# Side-chain swaps in a minibinder against chicken extracellular fatty acid-binding protein

The starting design was an 81-residue minibinder of helices and strands. It sat with a loop and the beginning of its second helix against the strands of its target, extracellular fatty acid-binding protein from Gallus gallus.

Target sequence: AATVPDRSEVAGKWYIVALASNTDFFLREKGKMKMVMARISFLGEDELEVSYAAPSPKGCRKWETTFKKTSDDGELYYSEEAEKTVEVLDTDYKSYAVIFATRVKDGRTLHMMRLYSRSREVSPTAMAIFRKLARERNYTDEMVAVLPSQEECSVDEV

Starting design: MEKEIEKAMNEAFDEGKATAELPGKGRLDLVMGYPVLEAKLYDLDGNLIDEVYIDVPPFGEFMRDELTKKVIEFVEKALAR

Here is the predicted structure of the unmutated complex.
């Protein structure tokens, strides 16, 4: 697992530039998906908020999820209301992070890998790390989507 | 009727579309996609009562419960008038 980074190193703006998932929904819809902007803010000692923004038919769709740190020795975070766990699998603290997200509800487990990048243009090295970690977790190449860049959702003509 | 809608939402995520039979009320047709979920509610005679287009965010499958709640609210509102 990745080391525990300083708060200042993970806070702020990120782009989600690639995904890996095995769900029927993802495999059917991945070709329509675009890059997602995310902002990480700390709300207290063990609590953070991730705000997301992505294009939608009605302009820019935004939503938020609050997480609490669940372990002293790991990079595990949990959202009680969404029953979601996120784990930092790898990061260089400055340019990329590989995140594993899991949701367990009613005996069902959903999981997804996400590649976060500080830049809209992801390095080939970060992408290679992402693909290697995805293969280790049994995601096939068809289960990976590289998300096209798009305008940041700060522009709203309506 | 919430159970029927929940089951149909699960099927719609898996298959792209689903129908919920709502006993004594009608039928709900769902077309699940990104970035839009389409819900159409019909009465027992097959007449369209109302329809709604709900935004599906990226990672929408991880927000299934929130989307299901919106569909339930749509149906409840449409049947109450």
């Amino acid at each position: 697992a990745a080391t525990v980074p300083d708060r200042s190193e993970v806070a702020g703006k990120w782009y989600i530039v690639a995904l890996a998932s095995n769900t029927d929904f993802f495999l059917r819809e991945k070709g329509k998906m675009k890059m997602v902007m995310a902002r990480i803010s700390f709300l207290g000692e063990d609590e953070l908020e991730v705000s997301y923004a992505a294009p939608s038919p009605k302009g820019c769709r935004k939503w938020e999820t609050t997480f609490k740190k669940t372990s002293d020795d790991g990079e595990l975070y949990y959202s009680e209301e969404a029953e979601k766990t996120v784990e930092v699998l790898d990061t260089d603290y400055k340019s990329y992070a590989v995140i594993f997200a899991t949701r367990v509800k009613d005996g069902r487990t959903l999981h997804m890998m996400r590649l976060y990048s500080r830049s809209r243009e992801v390095s080939p090295t970060a992408m290679a790390i992402f693909r290697k970690l995805a293969r280790e977790r049994n995601y096939t190449d068809e289960m990976v989507a590289v998300l096209p860049s798009q305008e940041e959702c700060s522009v709203d003509e309506v | 009727m919430e159970k029927e809608i929940e089951k149909a939402m699960n099927e719609a995520f898996d298959e792209g579309k689903a129908t919920a039979e709502l006993p004594g009320k009608g039928r709900l047709d769902l077309v699940m996609g990104y970035p839009v979920l389409e819900a159409k509610l019909y009465d027992l005679d097959g007449n369209l009562i109302d329809e709604v287009y709900i935004d599906v965010p990226p990672f929408g499958e991880f927000m299934r419960d929130e989307l299901t709640k919106k569909v339930i609210e749509f149906v409840e509102k449409a049947l109450a008038r």

Binder F59 and F62 lay against largely nonpolar patches that shared target M112, while binder F13, M32 and Y34 met the helical stretch around target F25 and E29. All structures and binding changes here came from computational prediction, and none was measured. Each mutant was made from, and compared with, the best design so far, called the parent sequence.

## V to F at position 36, P to L at position 57

Binder V36 had rested on target P57, and the binder's own P57 on target W63. The predicted effect of swapping both was negative. The new residues kept those partners and L57 also reached target R61, but binder P58, F59 and E61 lost contacts. The larger side chains may have nudged the loop out of place.

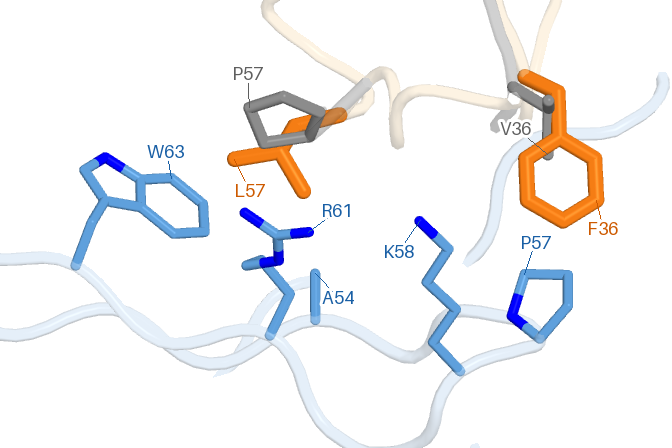
P to L at position 57 and V to F at 36 near target P57, R61 and W63, with old side chains gray, new ones orange and target residues blue. The close-ups each come from a single predicted structure, whose polar contacts are dashed; the text counts only contacts that most of the models share.

## F to K at position 13, F to E at position 62

Binder F13 had touched target F25, while F62 lay against target A101, L110, M112 and their neighbors. This mutant was expected to be a much weaker binder. K13 lost the F25 contact, and E62 traded its packing for salt bridges to target K84 and R114. Charge pairing apparently could not replace the aromatic rings.

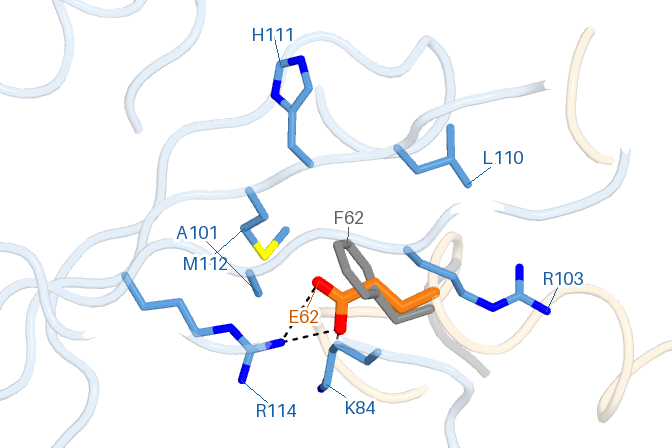
F to E at position 62, among target K84, L110, M112 and R114.

## N to W at position 10, M to E at 32, F to D at 62, M to Y at 63

Binder N10 had grazed target R108, while M32, F62 and M63 leaned on target F25, L110 and W63, respectively. The predicted effect was strongly negative. W10 and Y63 gained hydrogen bonds, and E32 paired with target R28 but approached the like-charged E29. D62 bridged to target K84 and R114 without the ring's packing, probably the main cost.

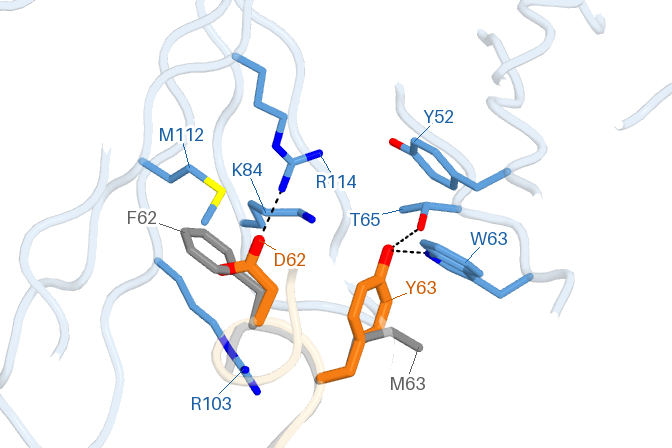
F to D at position 62 and M to Y at 63, with target W63, T65, K84 and R114.

## F to E at position 13, E to Q at 15, F to I at 59, D to E at 65

Binder F13 and E15 had sat by the target helix, D65 paired with target R103 and K105, and F59 spanned target I16, L19, Y52, W63, M112 and R114. A weaker binder was expected from these swaps. E13 gained salt bridges, but I59 no longer reached I16, L19 or W63, suggesting that it underfilled the site.

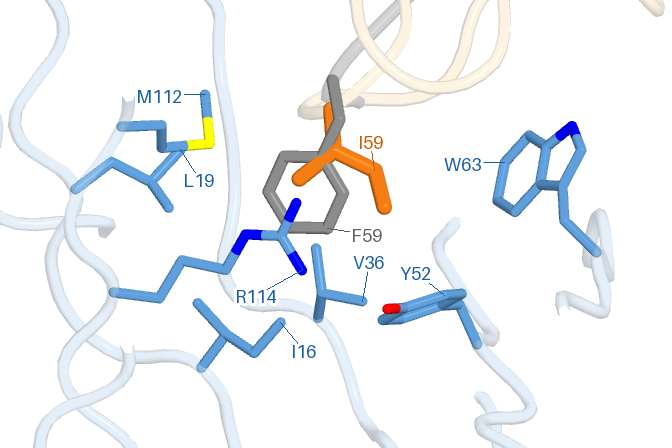
F to I at position 59, among target I16, L19, Y52 and W63.

## M to L at position 32, P to F at 57, F to D at 62, K to E at 70

Binder M32, P57 and F62 had touched target F25, W63 and the L110 patch, respectively, and K70 lay near the like-charged target R61. The swaps had a large negative predicted effect. F57 and E70 both engaged R61, but D62 again exchanged packing for salt bridges, which likely outweighed any gain.

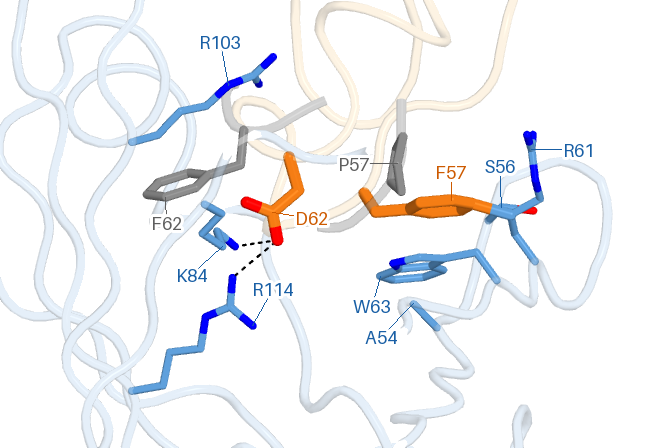
F to D at position 62 and P to F at 57, with target R61, W63, K84 and R114.

## L to F at position 48, R to Q at position 64

Binder L48, in a loop, had made no lasting target contact, and R64, in the second helix, sat close to target R108. The predicted effect was positive, and this mutant became the parent sequence. F48 stayed clear of the target, Q64 brushed target R103 and K105, and binder N10 and D14 gained contacts with K105. Relief of charge repulsion was a plausible cause, although neither swap was tested alone.

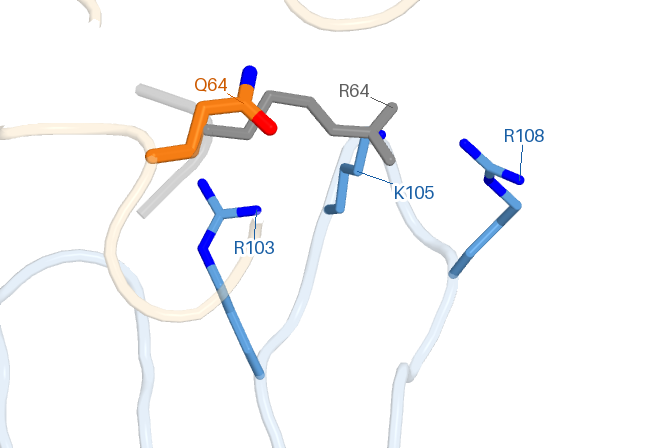
R to Q at position 64, beside target R103, K105 and R108.

## F to D at position 62, Q to F at position 64

In the new parent sequence, F62 still covered the target's L110 patch, and Q64 made only glancing contact. The mutant was expected to be a far weaker binder. F64 settled against target R103 and K105, while D62 held only a salt bridge to target R114. A ring at 64 seemed no substitute for one at 62.

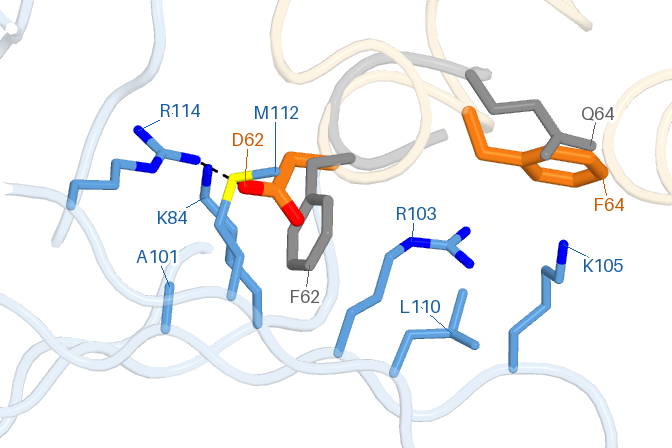
F to D at position 62 and Q to F at 64, with target R103, K105, L110 and R114.

## E to D at position 61, M to S at position 63

Binder E61 had hydrogen-bonded to target T23 and touched L110, while binder M63 lay on target Y52 and W63. The predicted effect was sharply negative. The binder shifted, with D61 pairing with target K84 and R114 and S63 barely reaching the target. Shortening both side chains probably removed support for the original pose.

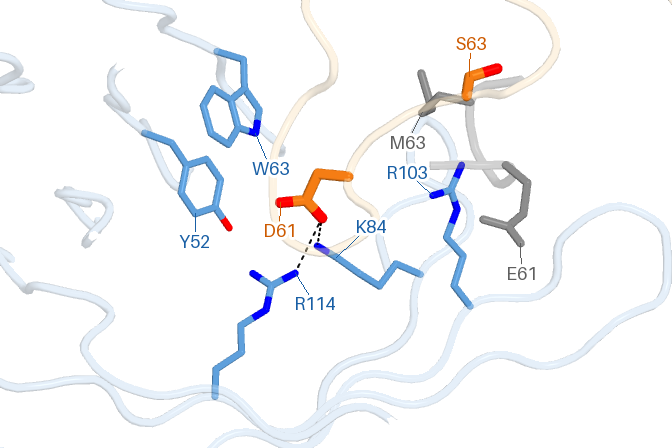
E to D at position 61 and M to S at 63 near target Y52, W63, K84 and R114, with the old binder overlaid on the new pose.

## N to D at position 10, M to L at 32, P to F at 57, F to Y at 62

Binder N10 had hydrogen-bonded to target K105 and D106, while M32, P57 and F62 met target F25, W63 and the L110 patch. A much weaker binder was expected. D10 lost its target contacts, whereas Y62 kept most of the packing and hydrogen-bonded to the target backbone. Burying a hydroxyl or placing an acid near D106 may have been costly, but the two could not be separated.

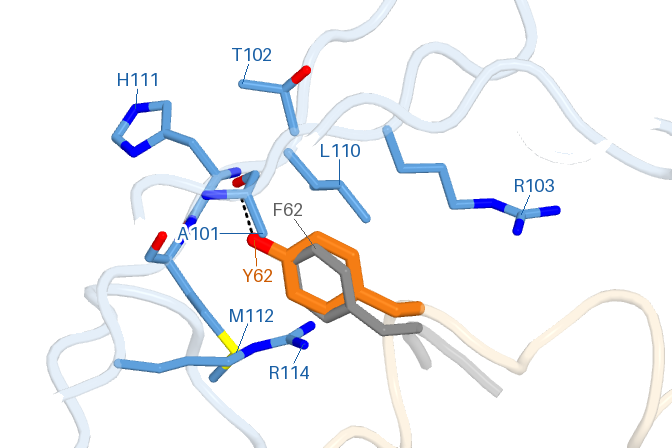
F to Y at position 62, among target A101, L110, H111 and M112.

## M to Q at position 32, G to A at 60, Q to A at 64, E to P at 66

Binder M32 had leaned on target F25, and the other three residues, all in the second helix, only skimmed the target. The predicted effect was about neutral, so the parent sequence stayed. Q32 still met F25, A64 touched target E81, and P66 made no lasting contact. These positions appeared tolerant, unless opposing effects cancelled.

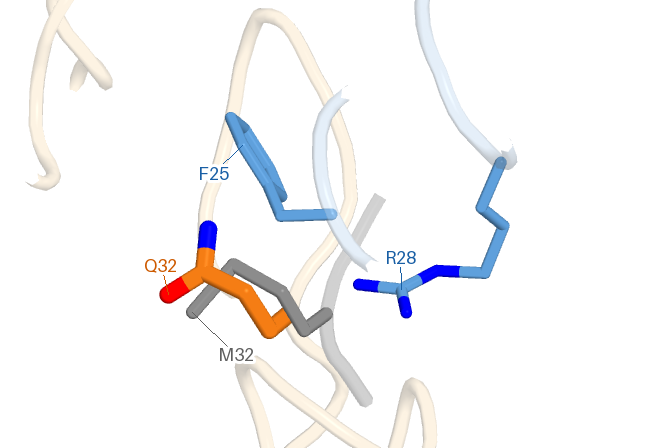
M to Q at position 32, beside target F25 and R28.

## F to L at position 13, D to Y at 55, E to V at 61, D to L at 65

Binder F13 had touched target F25, E61 hydrogen-bonded to target T23, and D55 and D65 paired with target R61 and R103. Together the swaps had a strongly negative predicted effect. Y55 and V61 packed against the target, but those salt bridges and the T23 bond disappeared, and L13 missed F25. Nonpolar contact apparently did not repay these losses.

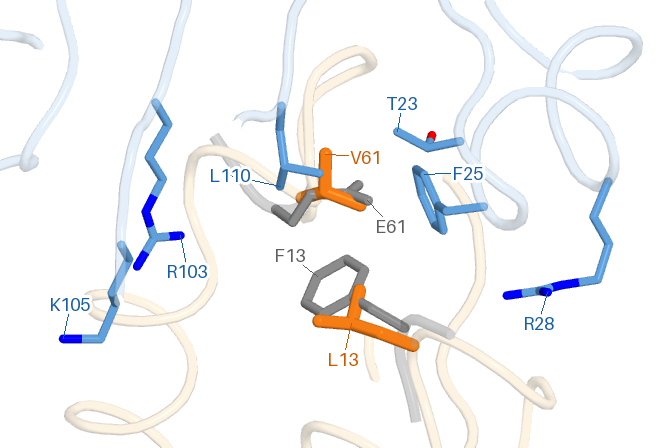
E to V at position 61 and F to L at 13, with target T23, F25 and L110.

## F to W at position 13, P to I at 57, E to D at 61, E to W at 66

Binder F13 and P57 had rested on target F25 and W63, E61 reached target T23 and L110, and E66 was peripheral. This mutant was expected to be a far weaker binder. W13 and I57 kept the old partners, and W66 found none. D61 still bonded to T23 but fell short of L110, and binder N10 and D14 lost contacts. These changes only partly explained so large a drop.

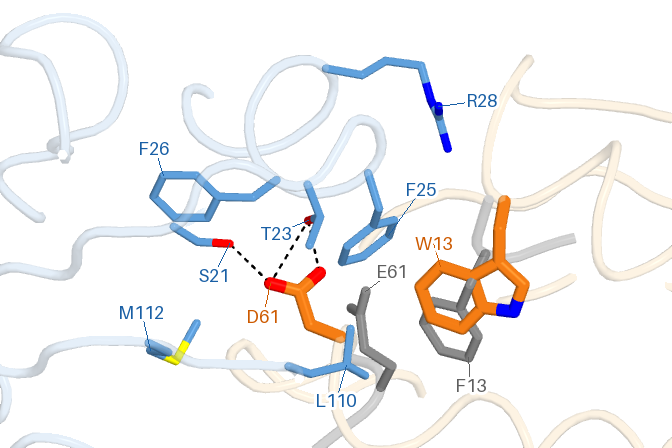
E to D at position 61 and F to W at 13, with target S21, T23, F25 and L110.

## F to Y at position 59, E to V at position 61

Binder F59 had reached target I16 and L19, and E61 had bonded to target T23. The predicted effect was large and negative. Y59 hydrogen-bonded to target W63 but left I16 and L19, while V61 kept its packing without the T23 bond. Either a hydroxyl in a greasy site or the missing carboxylate could have been responsible.

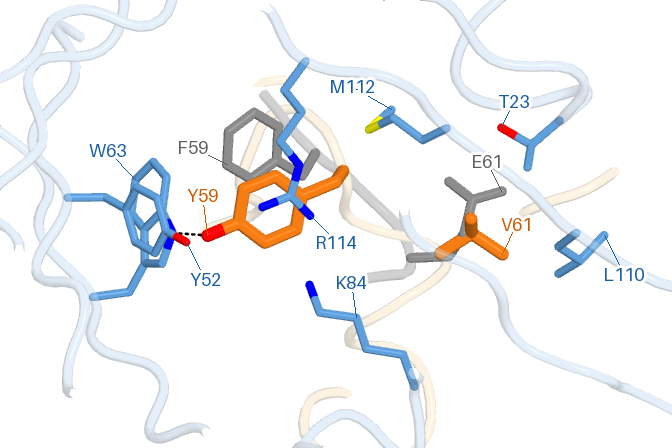
F to Y at position 59 and E to V at 61, with target T23, Y52, W63 and L110.

## M to Q at position 32, D to W at position 55

On the binder's strands, M32 had touched target F25, and D55 had bonded to target S56 and R61. Expected binding was essentially unchanged, and the parent sequence was retained. Q32 kept F25, while W55 lay against S56 and R61 and made a backbone hydrogen bond with target W63, perhaps offsetting the lost salt bridge.

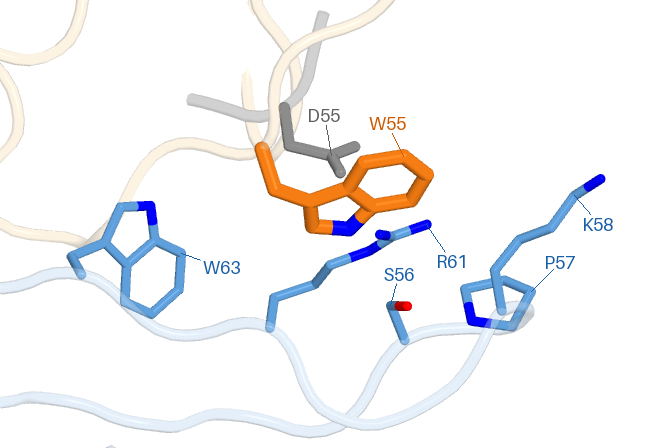
D to W at position 55, near target S56, R61 and W63.

## G to K at position 16, E to Q at position 66

Binder G16, in a loop, had scarcely reached target R28, and E66 had grazed target W63 and E64. The predicted effect was slightly positive, making this the parent sequence. K16 formed a salt bridge with target E29, and Q66 hydrogen-bonded to the backbone of E64. Repulsion between K16 and target R28 and K32 may have limited the gain.

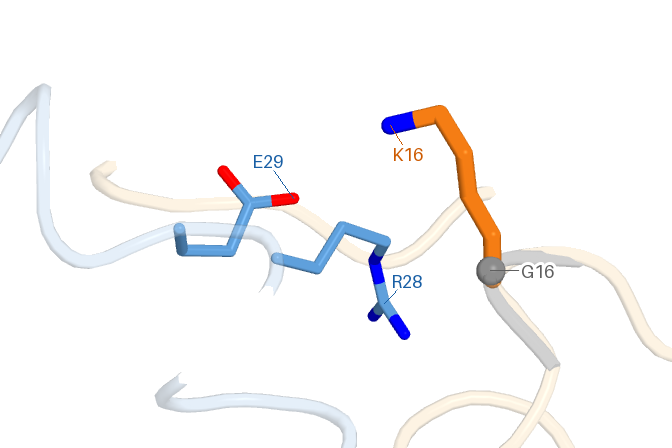
G to K at position 16, beside target R28 and E29.

## K to G at position 16, P to F at 57, Q to F at 64, K to E at 70

Binder K16, P57 and Q64 had engaged target E29, W63 and R103, respectively, and K70 still faced target R61. The predicted effect was roughly neutral, and the swaps were not kept. F57 spread across the target's strands and E70 paired with R61, but the E29 bridge and binder N10's hydrogen bonds were lost. Gains and losses plausibly balanced.

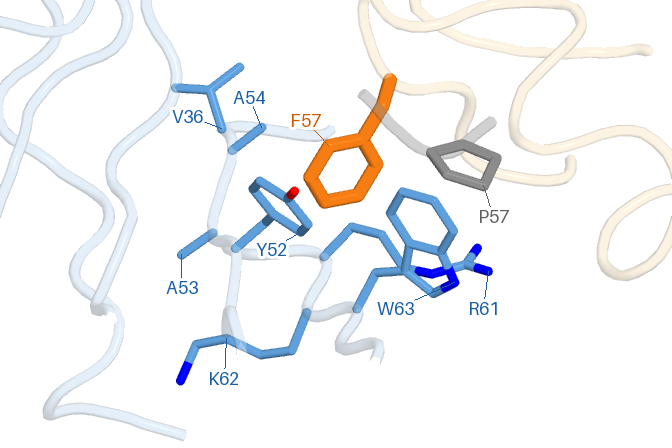
P to F at position 57, among target V36, Y52, R61 and W63.

## E to K at position 2, L to V at 37, V to T at 52, K to E at 70

Binder E2, L37 and V52 had lacked stable target contacts, while K70 sat near target R61. This mutant was expected to be a stronger binder and became the parent sequence. K2 and V37 stayed off the interface, T52 brushed target K58, and E70 formed a salt bridge with R61. Turning repulsion into attraction was the likeliest reason, though this swap was never isolated and earlier mutants carrying it had not improved.

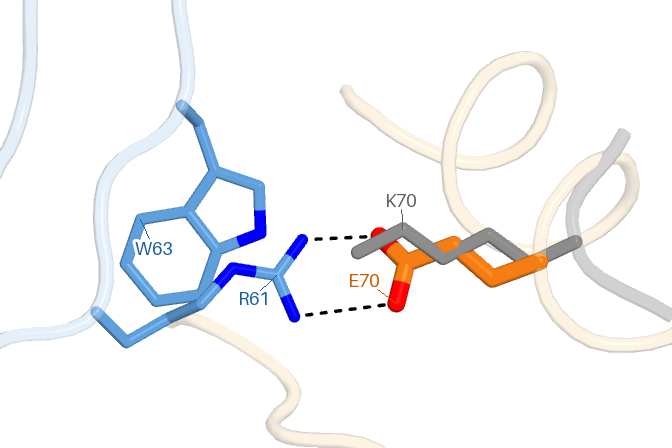
K to E at position 70, beside target R61 and W63.

## The final design and what the predictions favored

Best design overall: MKKEIEKAMNEAFDEKKATAELPGKGRLDLVMGYPVVEAKLYDLDGNFIDETYIDVPPFGEFMQDQLTKEVIEFVEKALAR

This design carried K2, K16, V37, F48, T52, Q64, Q66 and E70. It was expected to be a much stronger binder than the start, and its interface was modelled with confidence.

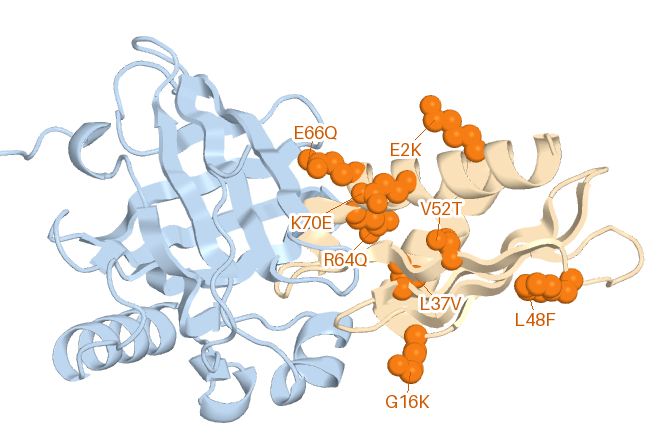
The final complex, with the target pale blue, the binder pale orange and side chains that differ from the start as orange spheres.

The predictions favored keeping three central binder residues: F59 against target I16, Y52 and M112, F62 against target A101, L110 and M112, and E61, long and polar enough both to touch target L110 and to hydrogen-bond to T23. Every mutant that altered one of them was expected to be weaker, although each carried other swaps too. The same held for binder F13, whose ring met target F25.

Around that center, the predictions favored suiting the target's charges: a neutral residue at binder position 64 near target R103, K105 and R108, an acid at 70 opposite target R61 and, more tentatively, lysine at 16 with glutamine at 66. Binder positions 32 and 55 allowed some variation. The predictions argued against acids at 62, even when they made salt bridges, against tyrosine at 59 or 62, and against smaller side chains at 59 or 61.